Biochemist: How does a nanobody grip a surface where greasy methionine, isoleucine and leucine side chains lie beside negatively charged glutamates? That is the problem posed by this biotin/lipoyl attachment domain-containing protein from Actinomycetes.

The target sequence is: MRHEVVAELPGNIWKIEVEPGARVEPGHCLLVMETMKMEIPVHAETAALVAEVRVAPGDQVAAGDVLVVLAP

The starting nanobody is: DVQLVESGGGLVQPGGSLRLSCAASESIAGIRFLAWYRQGPGEQRELVAVIASIGVPTYADSVKGRFTISRDNAKNMVYLLMSNLRPEDTAVYYCNRLNGSPWGQGTQVTVSS

Modelled complex:
């Protein structure tokens, strides 16, 4: 089942660490957000295929914005 | 809403250590990010450390190498081990979700000779 990894709070996208088509394992870094003066990595929590990357470095995101779509 | 209760603060000399605890009223296992914040006198609340559900921590530059955040999902606890404390670490410390509300009472840490 596909699921969306969303931004938990407003911030900037600092880096993207994956591409569509990549296979990830729990703990694999998907991207890094900059928020509240910290660089916070967002990791995969399950093994998955990266179906989509909806953001790019430099993007400003709001809470709830979809960052990455994962598929089993 | 999950309620988070902070404890473990106190008065300590520079260079000392303290371990803060945060007890959650409900399961924290599904919460992607939990965090410690602090607010010094006359200051805005600032993020100090974040712990991801997968166990990976992130720290503010001001505390890297001195503080360790951890979480115990089975016990619904978040911890902050503070070492080599400095007077500028003096603050009320709060535990919350990353972008959480409401805030608890916090626990006072005072670093003074």
């Amino acid at each position: 089942m596909r699921h969306e990894v969303v931004a938990e709070l407003p911030g900037n996208i600092w880096k993207i660490e994956v591409e569509p088509g990549a296979r990830v394992e729990p703990g694999h870094c998907l991207l890094v957000m900059e928020t509240m003066k910290m660089e916070i990595p967002v990791h995969a929590e399950t093994a998955a295929l990266v179906a989509e990357v909806r953001v790019a470095p430099g993007d400003q995101v709001a809470a709830g914005d979809v960052l990455v779509v994962l598929a089993p | 809403d999950v309620q988070l209760v902070e404890s473990g603060g106190g008065l300590v000399q520079p260079g000392g250590s303290l371990r803060l605890s945060c007890a959650a009223s409900e399961s924290i296992a599904g919460i992607r990010f939990l965090a410690w914040y602090r607010q010094g006198p006359g200051e805005q609340r600032e993020l100090v450390a974040v712990i991801a559900s997968i166990g990976v921590p992130t720290y503010a530059d001001s505390v890297k190498g001195r503080f360790t955040i951890s979480r115990d999902n089975a016990k619904n606890m978040v911890y902050l081990l503070m070492s080599n404390l400095r007077p500028e670490d003096t603050a009320v410390y709060y535990c919350n979700r990353l972008n959480g509300s409401p805030w608890g009472q916090g626990t006072q840490v005072t670093v003074s000779s």

Structural biologist: It has to cover nonpolar surface while accommodating the charges. The structures and binding effects here are computed rather than measured, and may be mistaken. Numbering is sequential along each chain, and each binder mutant is compared with the baseline, the best design so far.

Biochemist: What's the verdict on F33->Y in CDR1?

Structural biologist: Unfavourable, with weaker predicted binding. F33 lies against target E8, I40 and V42. Tyrosine gains a hydrogen bond to the target's P41 backbone but loses V42, apparently a poor trade.

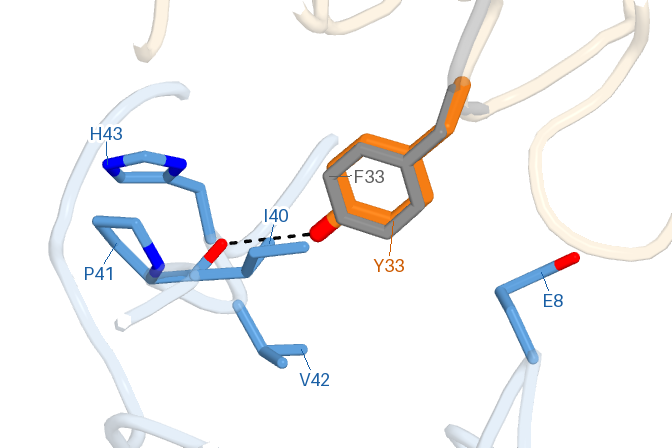
F33->Y, with the old side chain gray, the new one orange, and target E8, I40, P41 and V42 blue. In every panel, a dashed line is a polar contact in that particular model; a bond that most other predictions lack is treated as absent in the text.

Biochemist: Does T58->F in CDR2 strengthen the hold?

Structural biologist: No, predicted binding gets much weaker. T58 rests against target M38, and the mutant has no reliable placement. The ring may be too bulky.

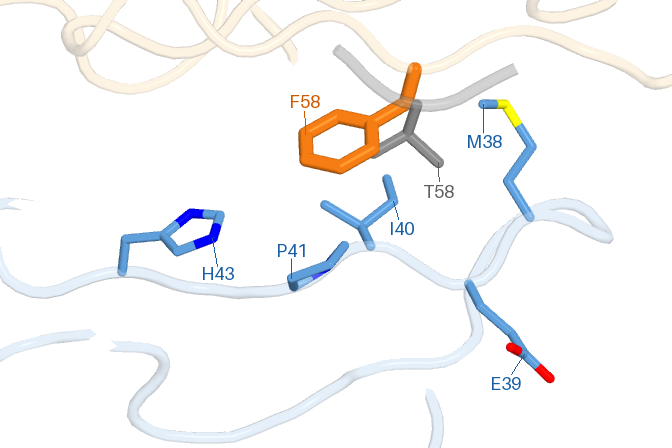
T58->F beside target M38, E39, I40 and P41.

Biochemist: How does N99->D in CDR3 compare with the baseline?

Structural biologist: It is expected to match it. N99 touches target L9 and hydrogen-bonds to the E8 backbone. Aspartate instead sits against E8, like charges together, and the contacts don't explain why that is tolerated. N99 stays.

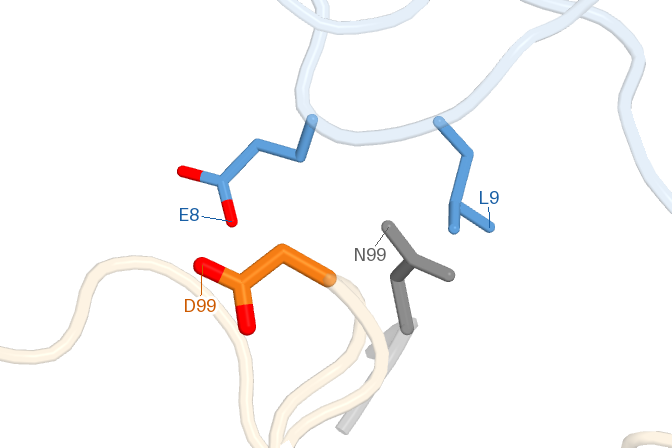
N99->D beside target E8 and L9.

Biochemist: Does V50->A/T58->R in CDR2 make the binder stick better?

Structural biologist: No, modelled binding is far worse. Both original residues contact target M38. The mutant has no dependable bound arrangement, and neither mutation can be singled out.

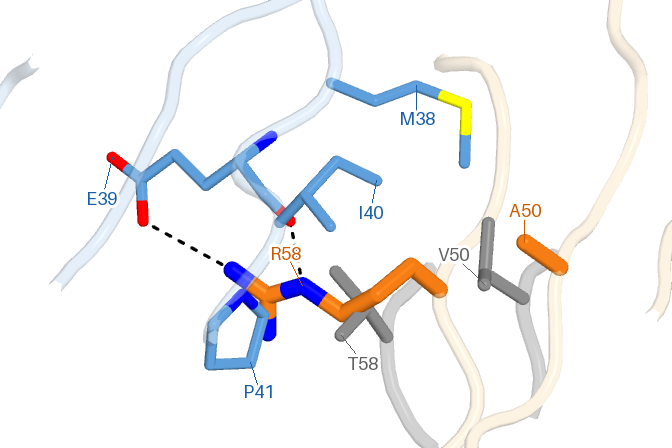
V50->A/T58->R with target M38, E39, I40 and P41.

Biochemist: Should F33->Y/I54->G bind worse than the baseline, or better?

Structural biologist: Far worse, by prediction, with its placement uncertain. In CDR2, I54 meets target G27, H43 and E45. Tyrosine alone costs less, so removing that side chain probably adds to the damage.

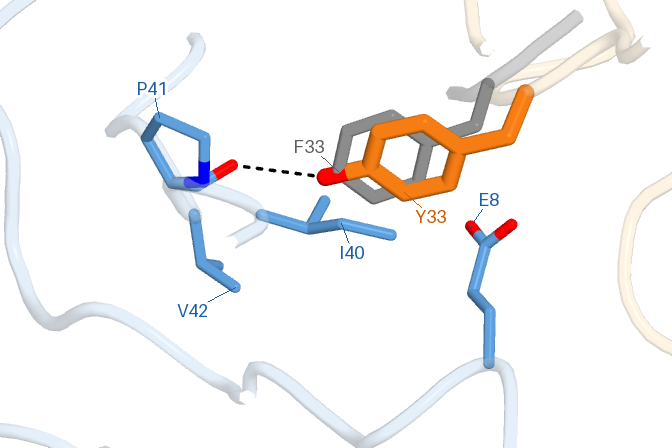
The F33->Y mutation with target E8, I40, P41 and V42.

Biochemist: What's the verdict on R32->K/I54->H?

Structural biologist: Strongly unfavourable for predicted binding. In CDR1, R32 forms salt bridges with target E8 and E45 and a hydrogen bond to the H43 backbone. Lysine keeps the charge, but I54 changes too, and without a trustworthy complex the cause is unresolved.

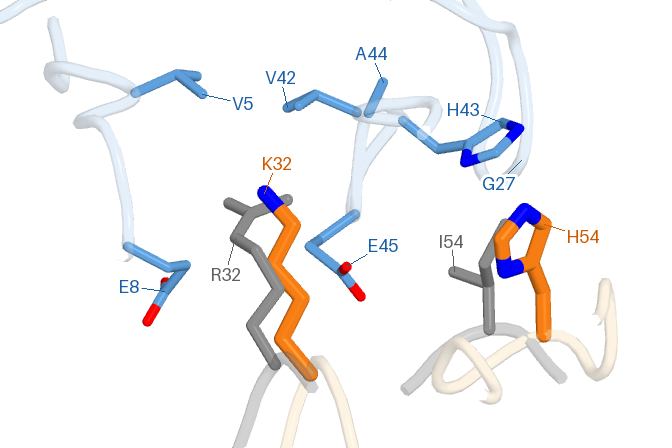
R32->K/I54->H with target E8, G27, H43 and E45.

Biochemist: Does T58->H tighten the grip?

Structural biologist: No, computed binding falls sharply. Threonine's contact with target M38 gives way to an uncertain placement. As with phenylalanine, I suspect crowding.

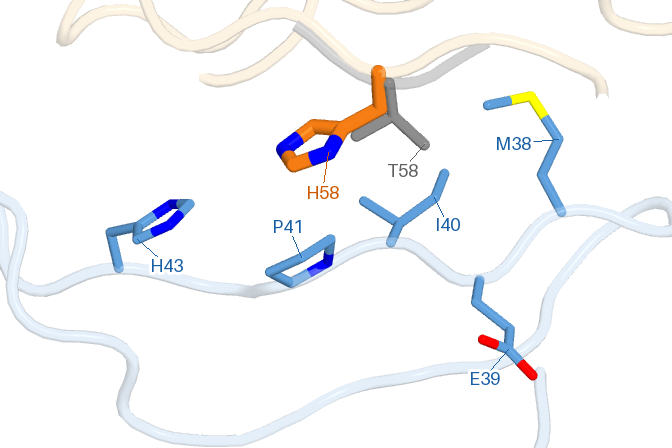
T58->H near target M38, E39, I40 and P41.

Biochemist: How does N99->R measure up?

Structural biologist: It is predicted to outperform the baseline, and replaces it. Arginine only grazes target E8 and L9, giving up the backbone hydrogen bond, while binder R32 loses its E8 salt bridge. Those contacts don't explain the gain. Positive charge near E8 may help, though the tolerated aspartate suggests charge isn't everything.

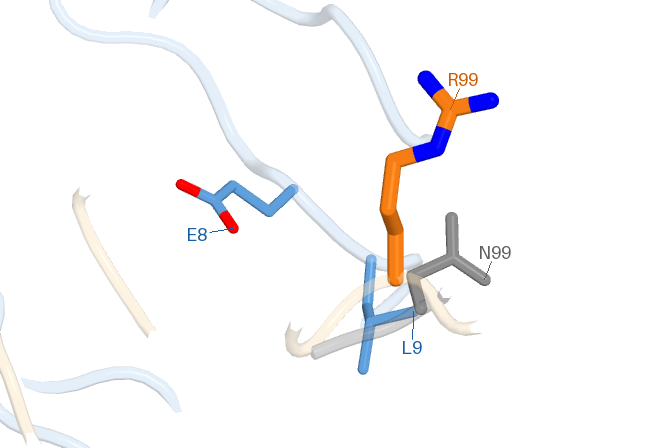
N99->R beside target E8 and L9.

Biochemist: Does R32->N/V56->T make it stick better?

Structural biologist: No, predicted binding is much worse. T56, like valine, touches target H43. N32 hydrogen-bonds to target E45 but loses arginine's salt bridge there and its H43 backbone bond. Binder S53 also loses its bond to E45, and F33 leaves target V42. That suggests a network around R32, although neither mutation is isolated.

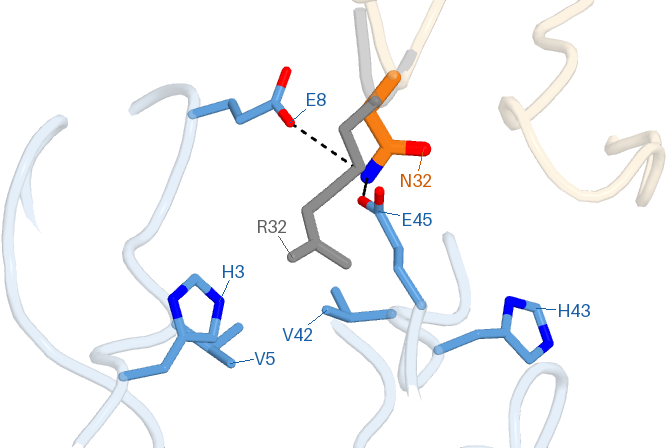
The R32->N mutation with target E8, V42, H43 and E45.

Biochemist: With R99 in place, should F33->Y bind worse or better?

Structural biologist: Far worse in the prediction. It again swaps target V42 for a P41 backbone bond, and binder R32 regains contact with target E8. The hydroxyl may shift the ring off its nonpolar seat.

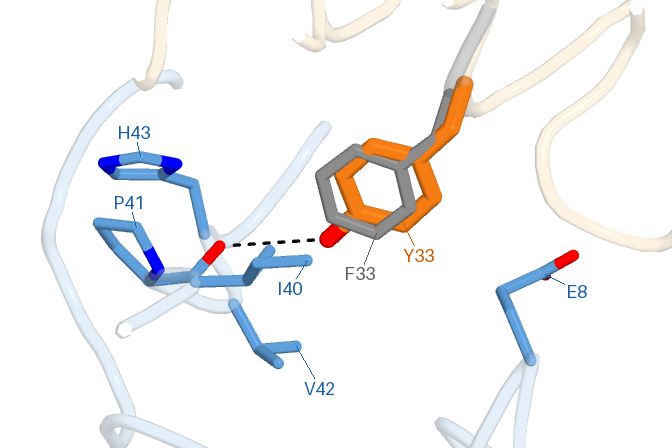
F33->Y among target E8, I40, P41 and V42.

Biochemist: What's the verdict on L98->I in CDR3?

Structural biologist: Unfavourable, with weaker modelled binding. Leucine spans target L9 and I40, whereas isoleucine meets E8 and L9. Branching nearer the backbone seems to cost it the hydrophobic contact with I40.

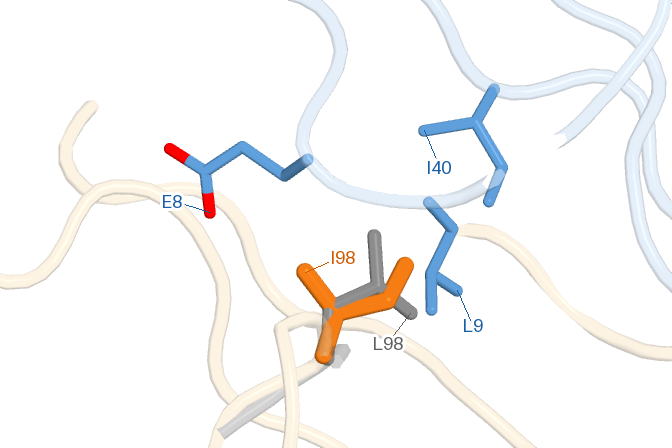
L98->I with target E8, L9 and I40.

Biochemist: Does I54->R strengthen the hold?

Structural biologist: No, binding is expected to weaken greatly. Isoleucine lies against target H43 and E45, while arginine leaves both for P26. It forms no salt bridge with E45, so compact packing seems more useful here than added charge.

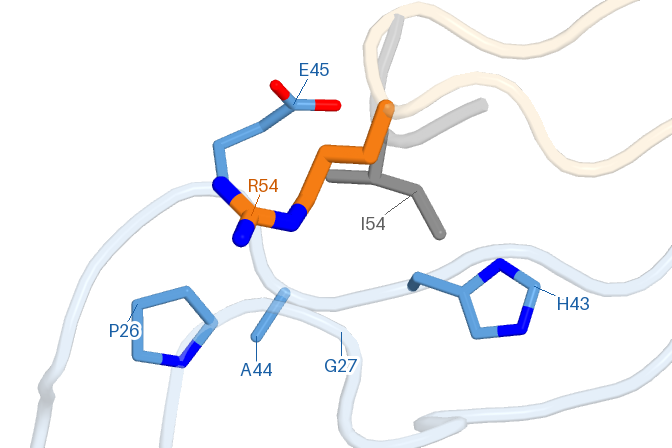
I54->R with target P26, G27, H43 and E45.

Biochemist: How does F33->W/R99->D compare with the baseline?

Structural biologist: It is predicted to fall far short. Tryptophan keeps phenylalanine's partners and adds target P41, and binder R32 recovers its salt bridge with target E8. D99, however, has no lasting contact where arginine brushed E8 and L9. Ring bulk or charge reversal could each be responsible.

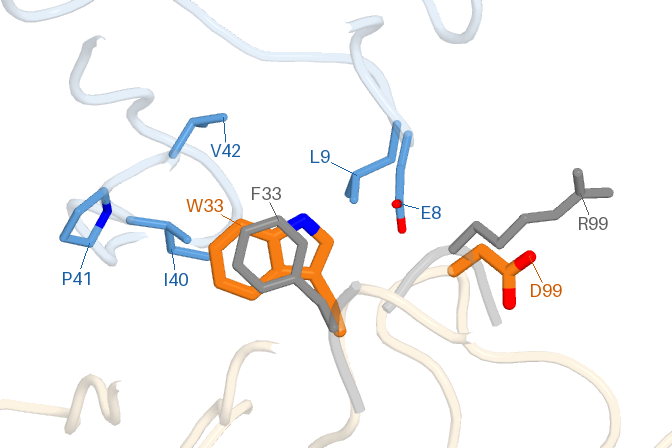
F33->W/R99->D with target E8, L9, I40, P41 and V42.

Biochemist: Does Y59->S/L98->F make it stick better?

Structural biologist: No, computed binding worsens. Either residue at CDR2 position 59 only skims target M38. F98 trades target I40 for E8, as isoleucine does, although binder V50 picks up I40. That trade may be the cost, but the serine could contribute.

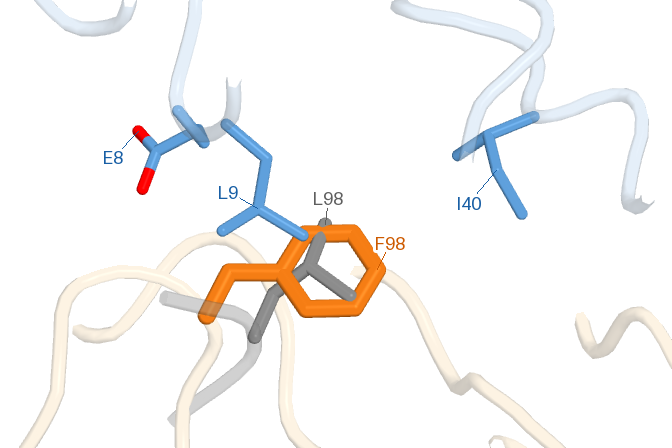
The L98->F mutation with target E8, L9 and I40.

Biochemist: Should T58->S/R99->K bind worse than the baseline, or better?

Structural biologist: Better, by prediction, so it becomes the baseline. Where threonine presses on target M38, serine lightly brushes M38 through P41. Lysine settles against target E8, which arginine only grazes, and binder F33 loses its E8 contact. Extra room and a better-placed positive charge are both plausible, but I can't separate them.

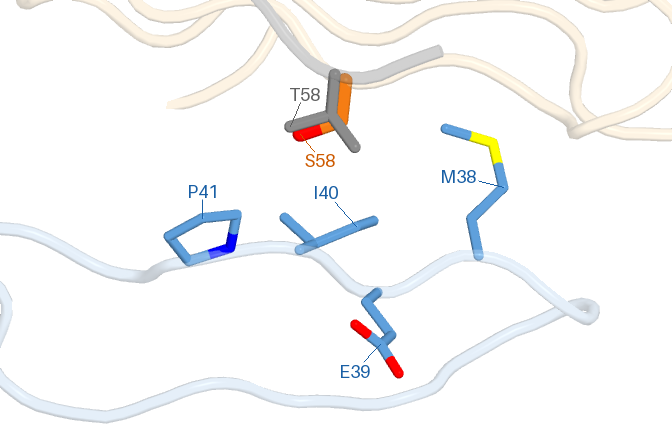
The T58->S mutation with target M38, E39, I40 and P41.

Biochemist: What's the verdict on K99->F?

Structural biologist: Very unfavourable, with much weaker predicted binding. The ring leaves target E8 for L9, P10 and A63, and binder L98 loses target I40. Removing the charge and disturbing that neighbour may both matter.

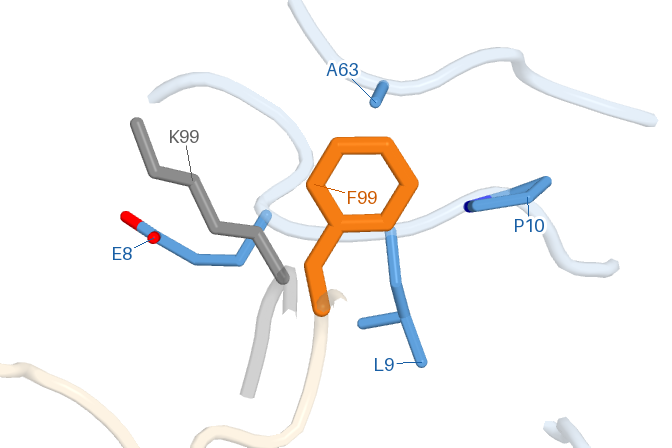
K99->F with target E8, L9, P10 and A63.

Biochemist: Does F33->L/L98->I tighten the grip?

Structural biologist: No, modelled binding drops steeply. F33 covers target I40 and V42, and L98 covers L9 and I40. The mutant cannot be placed reliably, perhaps because both of these I40 partners change shape at once.

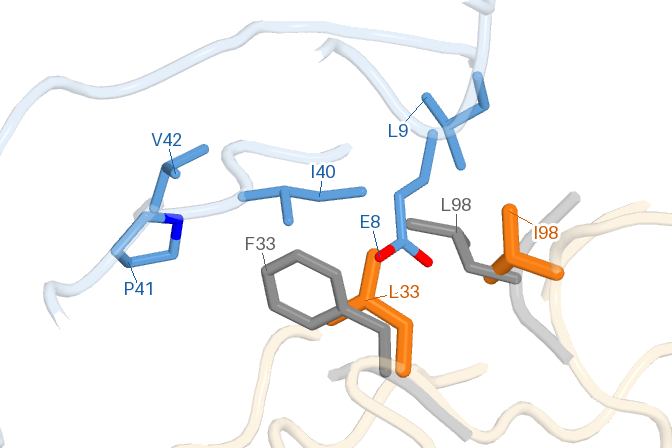
F33->L/L98->I with target L9, I40 and V42.

Biochemist: How does V50->S/V56->Y compare?

Structural biologist: It is expected to match the baseline, which stays. Serine, like V50, makes only glancing contact with target M38 and I40. Tyrosine keeps V56's contact with target H43 and adds P41, without a net gain for the pair.

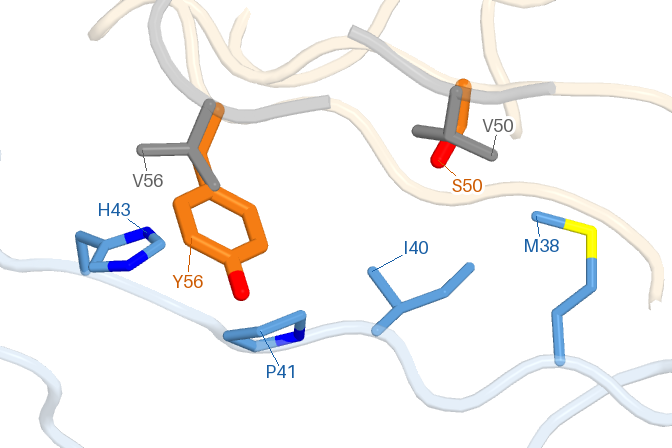
V50->S/V56->Y with target M38, I40, P41 and H43.

Biochemist: Which design comes out best overall?

Structural biologist: The one carrying T58->S/N99->K relative to the start. It is predicted to bind better than the starting nanobody, with moderate confidence in its interface.

Its sequence is: DVQLVESGGGLVQPGGSLRLSCAASESIAGIRFLAWYRQGPGEQRELVAVIASIGVPSYADSVKGRFTISRDNAKNMVYLLMSNLRPEDTAVYYCNRLKGSPWGQGTQVTVSS

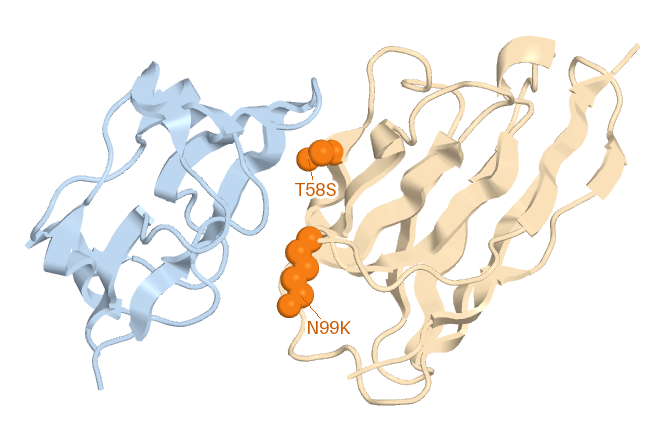
The whole final complex, with the target pale blue, the binder pale orange, and binder S58 and K99 as orange spheres.

Biochemist: So what does this target want from a binder?

Structural biologist: The predictions favour a closely fitted hydrophobic centre, with F33 on target I40 and V42 and L98 bridging target L9 and I40. The binder's framework residues Y37, L47 and A60 cover target M36 and M38. On the polar side, they favour R32 pairing with target E45 and bonding to the H43 backbone, with binder S53 also bonding to E45 and I54 and V56 lying against H43. Binder position 58 does best small, as serine or threonine, and position 99 as lysine or arginine near target E8.

They disfavour bulky residues at 58, tyrosine at 33, arginine at 54, phenylalanine at 99, and replacements at 98 that give up target I40. Positions 50 and 56 appear to allow some variation. An extra hydrogen bond or contact seems worth little if it unsettles the hydrophobic centre.